Scientist: How does a small binder grip exposed strands where nonpolar side chains lie among charges and backbone groups that water already satisfies? The target is a SnoaL-like protein from Pusillimonas noertemannii, and the minibinder has 64 residues.

Target: MKRHTVQALEATLGHRLAIEELNAWVAHCLDHKTYQEMADAFTEDAVYISGPRALTGPEEIVQFFEQRRQKGGPRSTRHMGDGLRLQFSDDGRKAMGRSVWISYACNAEAPVDTLSAFMVADFEDSYVLQDDGMWRISERVIRPVFKNPEAAPAA

Starting binder: MSAFEKRYEELEAKGLDDETFQNDLMRLAKRFERAGELTDADAELVEAKLEEIAARGNVGDYSI

Modelled complex:
């Protein structure tokens, strides 16, 4: 993936901003536990690979997080994604993304008196522009770089 | 040899650690499945390998 000229960036500016907003929305839903609202961020055939699982489609993705919340007790998180690099397909209807995500987590209700880093991970994403004009995640592969097992979900 | 098996052998030859290999294997399998190119035998191969990896205990359960 290479840096783009100003002209190439201008040609895709609104699309890049929409994908940035999409990722911010997912982070918000994870952090505020509005998992059902996160479903719209994914295509019906989306693949989400995090840990030992591959989840397929919005329903499996949402149910994984709901089930973990129900079994795990109180937990507070903040997810911060940055450094998103994008490459668009020739027809502009698909994109590949690469970014780094940092998560802080603690198995307790906020506020938490200490900084408890959980994970820094590389995100390998694919996105699709669908007929309703929305970008959605069609593939997300999460590759841990730093892990703190003491901050892992309880369930 | 199926197209999936060729890609699987290339992946296995990289000598990746279990966590990285598991992630790459799942991505590869799901891409073939979405393209309609993952045979039943290919799916059985994937399941068997994931069970082998789990039995080794080198991959922790995590999610971001």
């Amino acid at each position: 993936m290479k840096r783009h000229t100003v002209q190439a960036l201008e040609a895709t500016l609104g699309h890049r901003l929409a994908i940035e907003e999409l990722n911010a929305w997912v982070a918000h839903c994870l952090d505020h536990k509005t998992y059902q609202e996160m479903a719209d961020a994914f295509t019906e055939d989306a693949v989400y690979i995090s840990g030992p699982r591959a989840l397929t489609g919005p329903e499996e993705i949402v149910q994984f997080f709901e089930q973990r919340r129900q079994k795990g007790g109180p937990r507070s998180t903040r997810h911060m994604g940055d450094g998103l690099r994008l490459q668009f397909s020739d027809d502009g209807r698909k994109a590949m993304g690469r970014s780094v995500w940092i998560s802080y987590a603690c198995n307790a209700e906020a506020p938490v008196d200490t900084l408890s880093a959980f994970m820094v991970a590389d995100f390998e994403d694919s996105y699709v522009l669908q007929d309703d004009g929305m970008w959605r995640i069609s593939e997300r592969v999460i590759r841990p770089v730093f892990k703190n097992p003491e901050a892992a979900p309880a369930a | 040899m199926s197209a999936f098996e060729k890609r699987y052998e290339e992946l296995e030859a990289k000598g990746l650690d279990d966590e990285t290999f598991q992630n790459d294997l799942m991505r590869l399998a799901k891409r073939f499945e979405r393209a309609g190119e993952l045979t039943d035998a290919d799916a059985e191969l994937v399941e068997a390998k994931l069970e082998e990896i789990a039995a080794r205990g080198n991959v922790g359960d995590y999610s971001i």

Colleague: It has to replace that water with well-fitting partners. Every structure and outcome here comes from computation, not from an assay.

Scientist: What do Asn23Asp and Asp24Ala do in the binder's second helix?

Colleague: The starting design has no reliable placement, so its contacts are unknown. The pair is predicted to weaken binding. The mutant cannot be placed either, leaving no structural explanation.

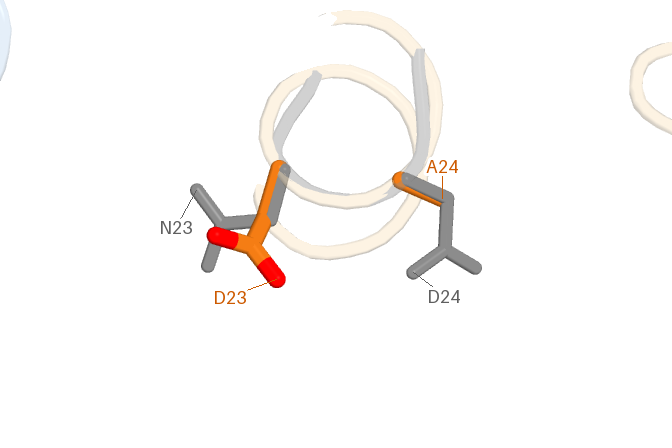
Asn23Asp and Asp24Ala, with the old binder overlaid on the new pose, old side chains gray, new ones orange, and target residues, blue elsewhere, too distant to draw. Each close-up shows one of several predicted models, with close polar atoms joined by dashes; the text follows the consensus of the predictions, so the two can differ.

Scientist: And Gln22Met, in the same helix?

Colleague: Gln22 likewise has no known partner. This mutation is predicted to strengthen binding, and the mutant becomes the working design. Met22 rests against target Pro52, whose nonpolar ring plausibly suits methionine better than an amide.

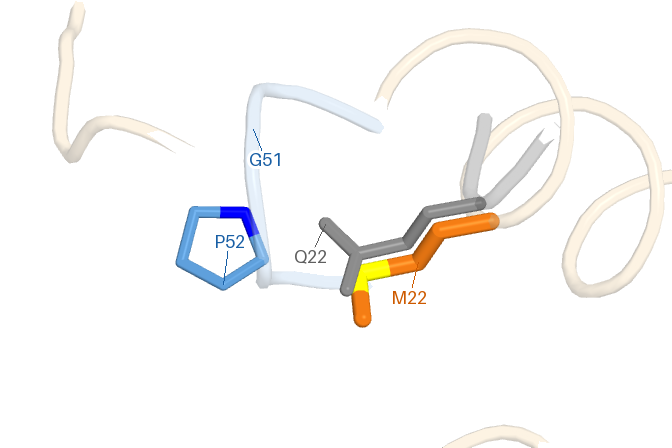
Gln22Met beside target Gly51 and Pro52.

Scientist: What about Arg34Lys, farther along?

Colleague: Arg34 forms salt bridges with target Asp45 and Glu139 and hydrogen-bonds to the backbone of Asp45 and Ser138. Predicted binding stays about the same, so arginine remains. Lysine keeps the backbone bonds without the bridges, suggesting those bridges add little.

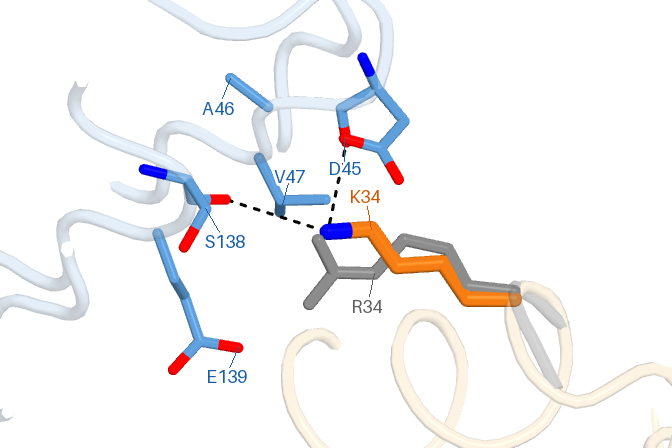
Arg34Lys with target Asp45, Ser138 and Glu139.

Scientist: Suppose the helix takes Glu19Tyr and Lys30Asn.

Colleague: Glu19 touches target Pro144 and pairs with Lys147; Lys30 touches target Val47 and hydrogen-bonds to Thr56. These mutations are predicted to weaken binding greatly. No dependable pose remains, perhaps because both polar anchors are replaced, though neither can be blamed alone.

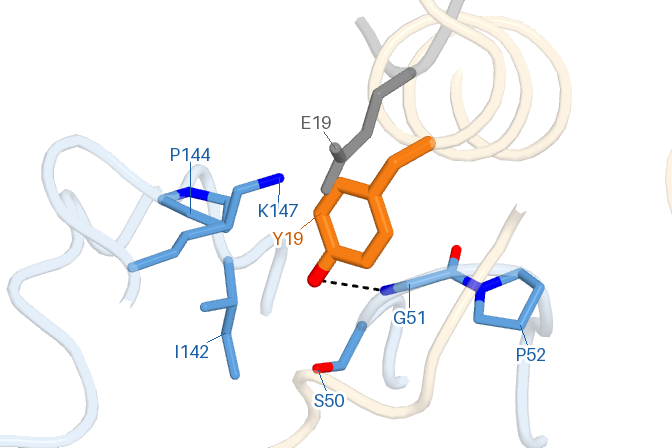
Glu19Tyr near target Pro144 and Lys147.

Scientist: How about Arg27Gln with Tyr62Trp, in the binder's tail loop?

Colleague: On the helix, Arg27 pairs with target Glu124 but lies near the like-charged Arg143. Tyr62 touches target Met119 and Lys147, its backbone bonding to Ser50 and Arg53. Binding is predicted to change little, and neither is kept. Gln27 hydrogen-bonds to target Glu139, while Trp62 reaches target Phe118, Pro149 and Ala152 but loses those backbone bonds. Gains and losses may cancel.

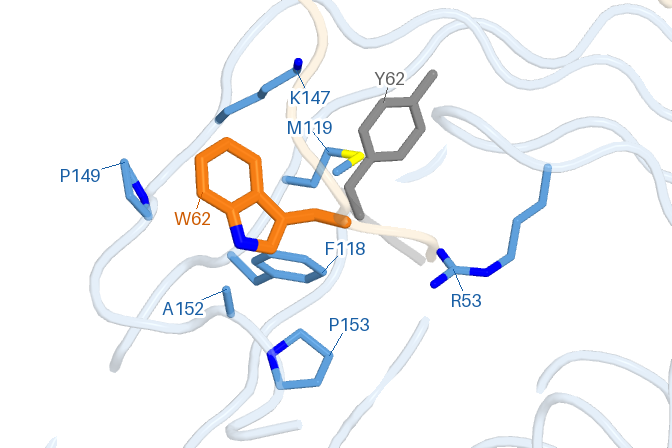
Tyr62Trp among target Phe118, Lys147, Pro149 and Ala152.

Scientist: What if Arg34Lys comes with Ser63Thr?

Colleague: Arg34 holds its acidic partners, while Ser63 in the tail touches only target Phe64. The combination is predicted to strengthen binding, and both enter the working design. Thr63 adds hydrogen bonds with target Ser50, Arg53 and Arg68, and binder Ile64 gains backbone bonds to target Tyr48 and Ser50. Since Arg34Lys alone is neutral, threonine probably drives the gain, its branched side chain perhaps steadying the tail.

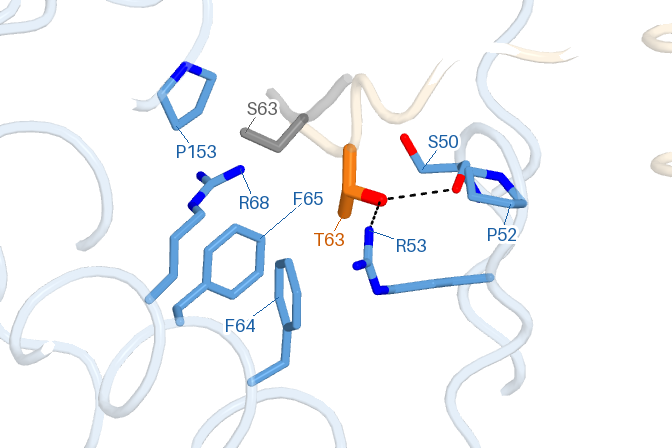
Ser63Thr with target Ser50, Arg53, Phe64 and Arg68.

Scientist: Back on the helix, what of Asn23Ile and Arg27Thr?

Colleague: Asn23 touches target Ile49, and Arg27 still has target Glu124 and Arg143 nearby. Together they are predicted to strengthen binding greatly, and both are carried forward. Ile23 lies against target Arg143, and Thr27 against target Val141. Closer packing and relief of charge repulsion are plausible causes, but their shares cannot be separated.

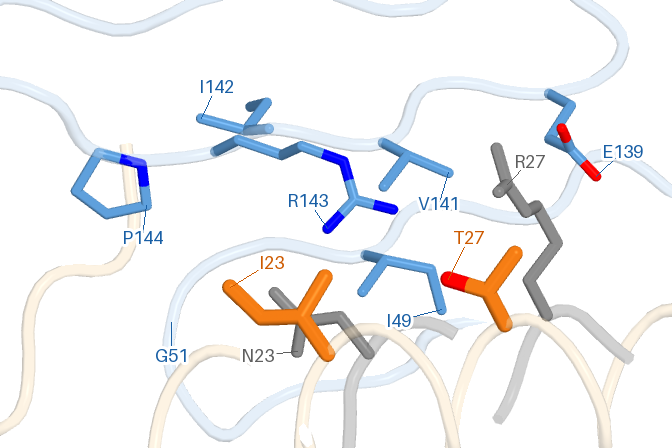
Asn23Ile and Arg27Thr near target Val141 and Arg143.

Scientist: How do Lys30Val and Lys34Met fare?

Colleague: Lys30 spans target Val47 and Ala54 and bonds to Thr56; Lys34 now pairs with target Asp45 and bonds to the Ser138 backbone. Replacing both is predicted to weaken binding sharply. Val30 still touches target Val47, and Met34 target Asp45, but the polar bonds vanish, which likely explains the loss.

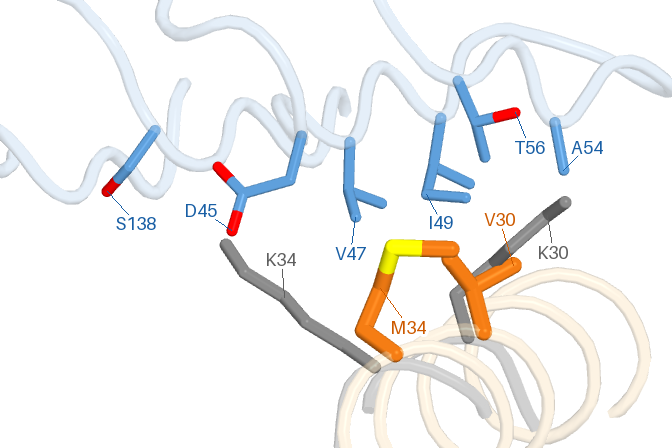
Lys30Val and Lys34Met with target Asp45, Val47 and Thr56.

Scientist: And Arg31His with Lys34Tyr?

Colleague: These helix residues form salt bridges with target Glu139 and Asp45, respectively. The prediction is much weaker binding. His31 and Tyr34 hydrogen-bond to the same partners, but both bridges disappear and binder Thr27 leaves target Val141. Largely neutral rings may suit this acidic patch poorly.

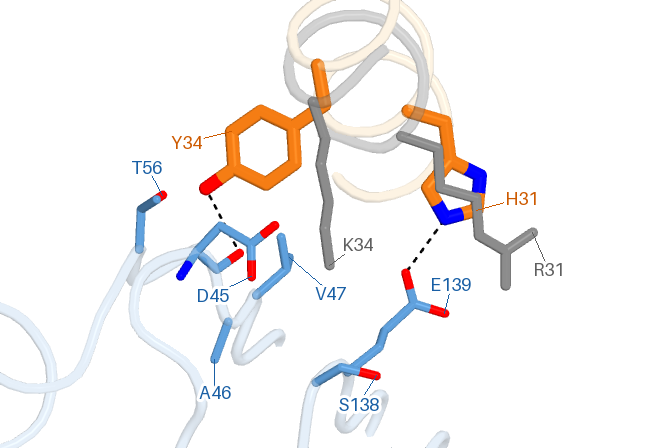
Arg31His and Lys34Tyr near target Asp45 and Glu139.

Scientist: What does Arg31Tyr do alone?

Colleague: It replaces the partner of target Glu139 and is predicted to weaken binding severely. Tyr31 touches target Val47 and hydrogen-bonds to Glu139, yet binder Thr27 and Lys34 lose their holds on target Val141 and Ser138. Lost charge and added bulk could both matter.

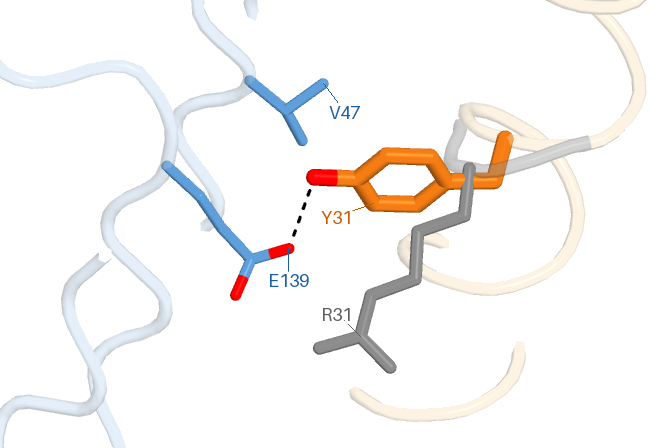
Arg31Tyr beside target Val47 and Glu139.

Scientist: In the tail, what about Gly60Leu?

Colleague: Gly60 only grazes target Pro52. Predicted binding is essentially unchanged, so glycine stays. Leu60 reaches target Phe118, Pro149 and Ala152, while binder Tyr62 leaves target Lys147. The tail may simply be trading contacts.

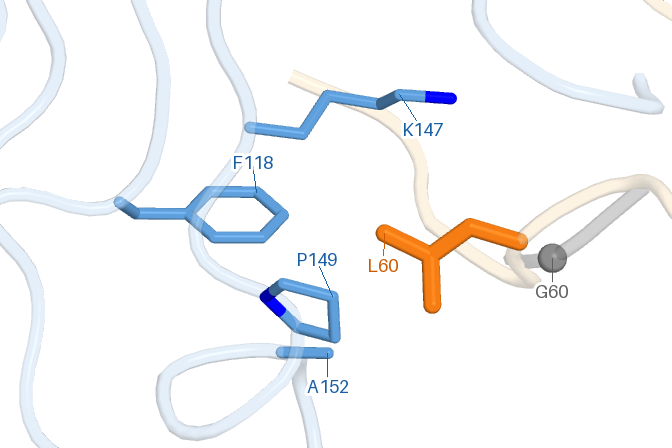
Gly60Leu with target Phe118, Pro149 and Ala152.

Scientist: And Gly60Phe together with Asp61Trp?

Colleague: Beside that lightly engaged glycine, Asp61 forms a salt bridge with target Arg53. This pair is predicted to weaken binding. Phe60 finds no lasting partner, and Trp61 merely brushes the target. The mutant seems to surrender a bridge and packing elsewhere for little return.

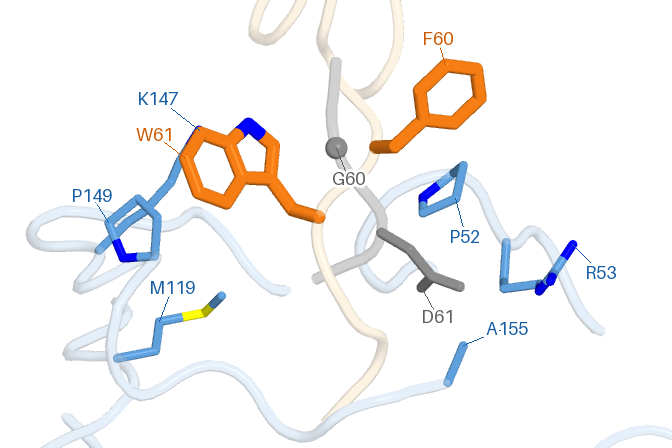
Gly60Phe and Asp61Trp near target Pro52, Arg53 and Lys147.

Scientist: What happens with Met22Gln and Thr63Ala?

Colleague: Met22 touches target Pro52, and the Thr63 hydroxyl bonds to target Ser50 and Arg53. Binding is predicted to weaken. Gln22 still meets the proline, whereas Ala63 lacks the hydroxyl bonds. Their loss is a likely cause, though glutamine may contribute.

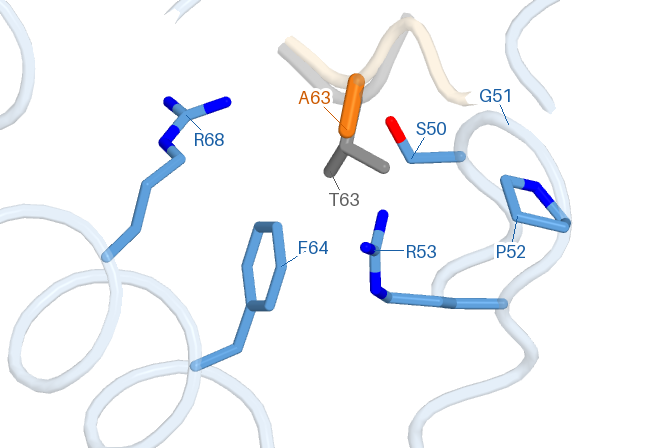
Thr63Ala with target Ser50, Arg53 and Phe64.

Scientist: How does Ile23Met compare?

Colleague: Ile23 leans on target Arg143. The swap is predicted to weaken binding greatly. Met23 keeps that contact, but binder Thr27 loses target Val141. Isoleucine's shape may seat the helix better, although the contacts hardly explain so large an effect.

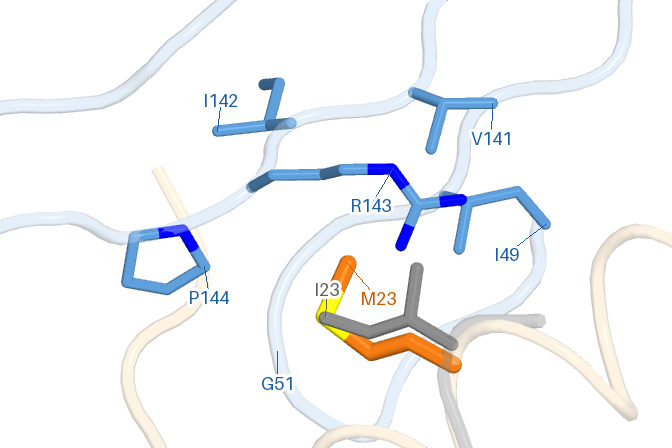
Ile23Met near target Val141 and Arg143.

Scientist: What about Met26Leu and Lys30Pro?

Colleague: Met26 covers target Ile49, Pro52, Arg53 and Ala54, while Lys30 reaches target Val47, Ala54 and Thr56. Weaker binding is predicted. Leu26 keeps the same partners, but Pro30 retains only Val47. Proline loses the hydrogen bond and may distort the helix, though its effect is not isolated.

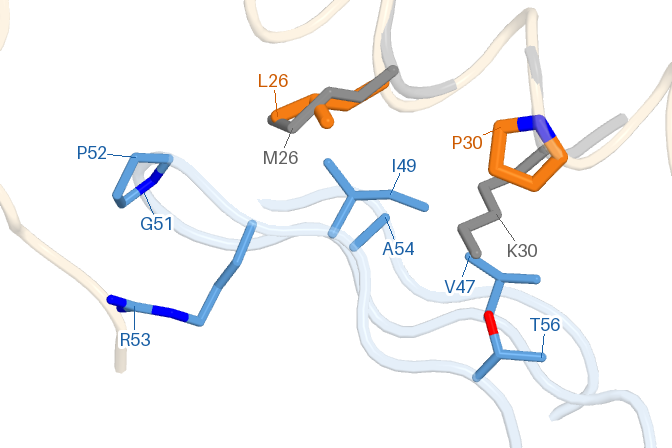
Met26Leu and Lys30Pro with target Val47, Ile49, Ala54 and Thr56.

Scientist: And Met22Gln with Thr63His?

Colleague: Met22 sits on target Pro52, and Thr63 bonds to target Ser50, Arg53 and Arg68. These mutations are predicted to weaken binding. Gln22 keeps its contact, and His63 touches target Phe64 and Phe65 but loses those bonds. Binder Ile64 also releases target Tyr48. The ring may displace the tail, though glutamine could share the blame.

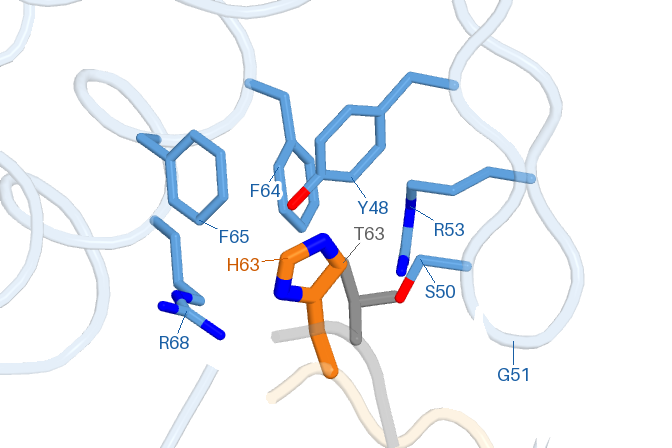
Thr63His among target Tyr48, Ser50, Phe64 and Phe65.

Scientist: Which design comes out best overall?

Colleague: The working design carrying Gln22Met, Asn23Ile, Arg27Thr, Arg34Lys and Ser63Thr. It has a confidently modelled interface and is predicted to bind far more strongly than the start.

Its sequence: MSAFEKRYEELEAKGLDDETFMIDLMTLAKRFEKAGELTDADAELVEAKLEEIAARGNVGDYTI

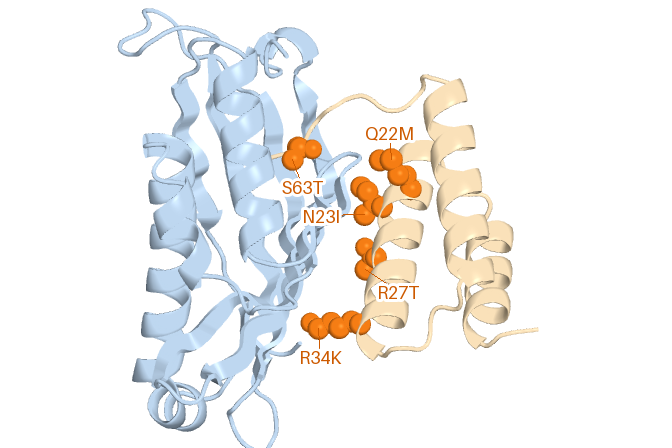
The final complex, with the target pale blue, the binder pale orange, and side chains that differ from the start as orange spheres.

Scientist: So what does this target want from a binder?

Colleague: The predictions favor a helix with an uncharged contact patch: Met22 and Met26 around target Pro52, branched Ile23 against target Arg143, and small Thr27 on target Val141. Beside it they favor long, positive side chains, with Lys30, Arg31 and Lys34 reaching target Thr56, Glu139 and Asp45. Acidic Glu19, Asp24 and Asp61 meet target Lys147, Arg143 and Arg53, though none is varied alone.

In the tail, they favor Thr63 for its compact shape and hydroxyl, flanked by Tyr62 and Ile64 on target Phe118 and Met119. They argue against replacing the helix's charged anchors with nonpolar or aromatic residues, putting methionine at binder position 23, or adding bulk to the tail at the expense of its polar bonds.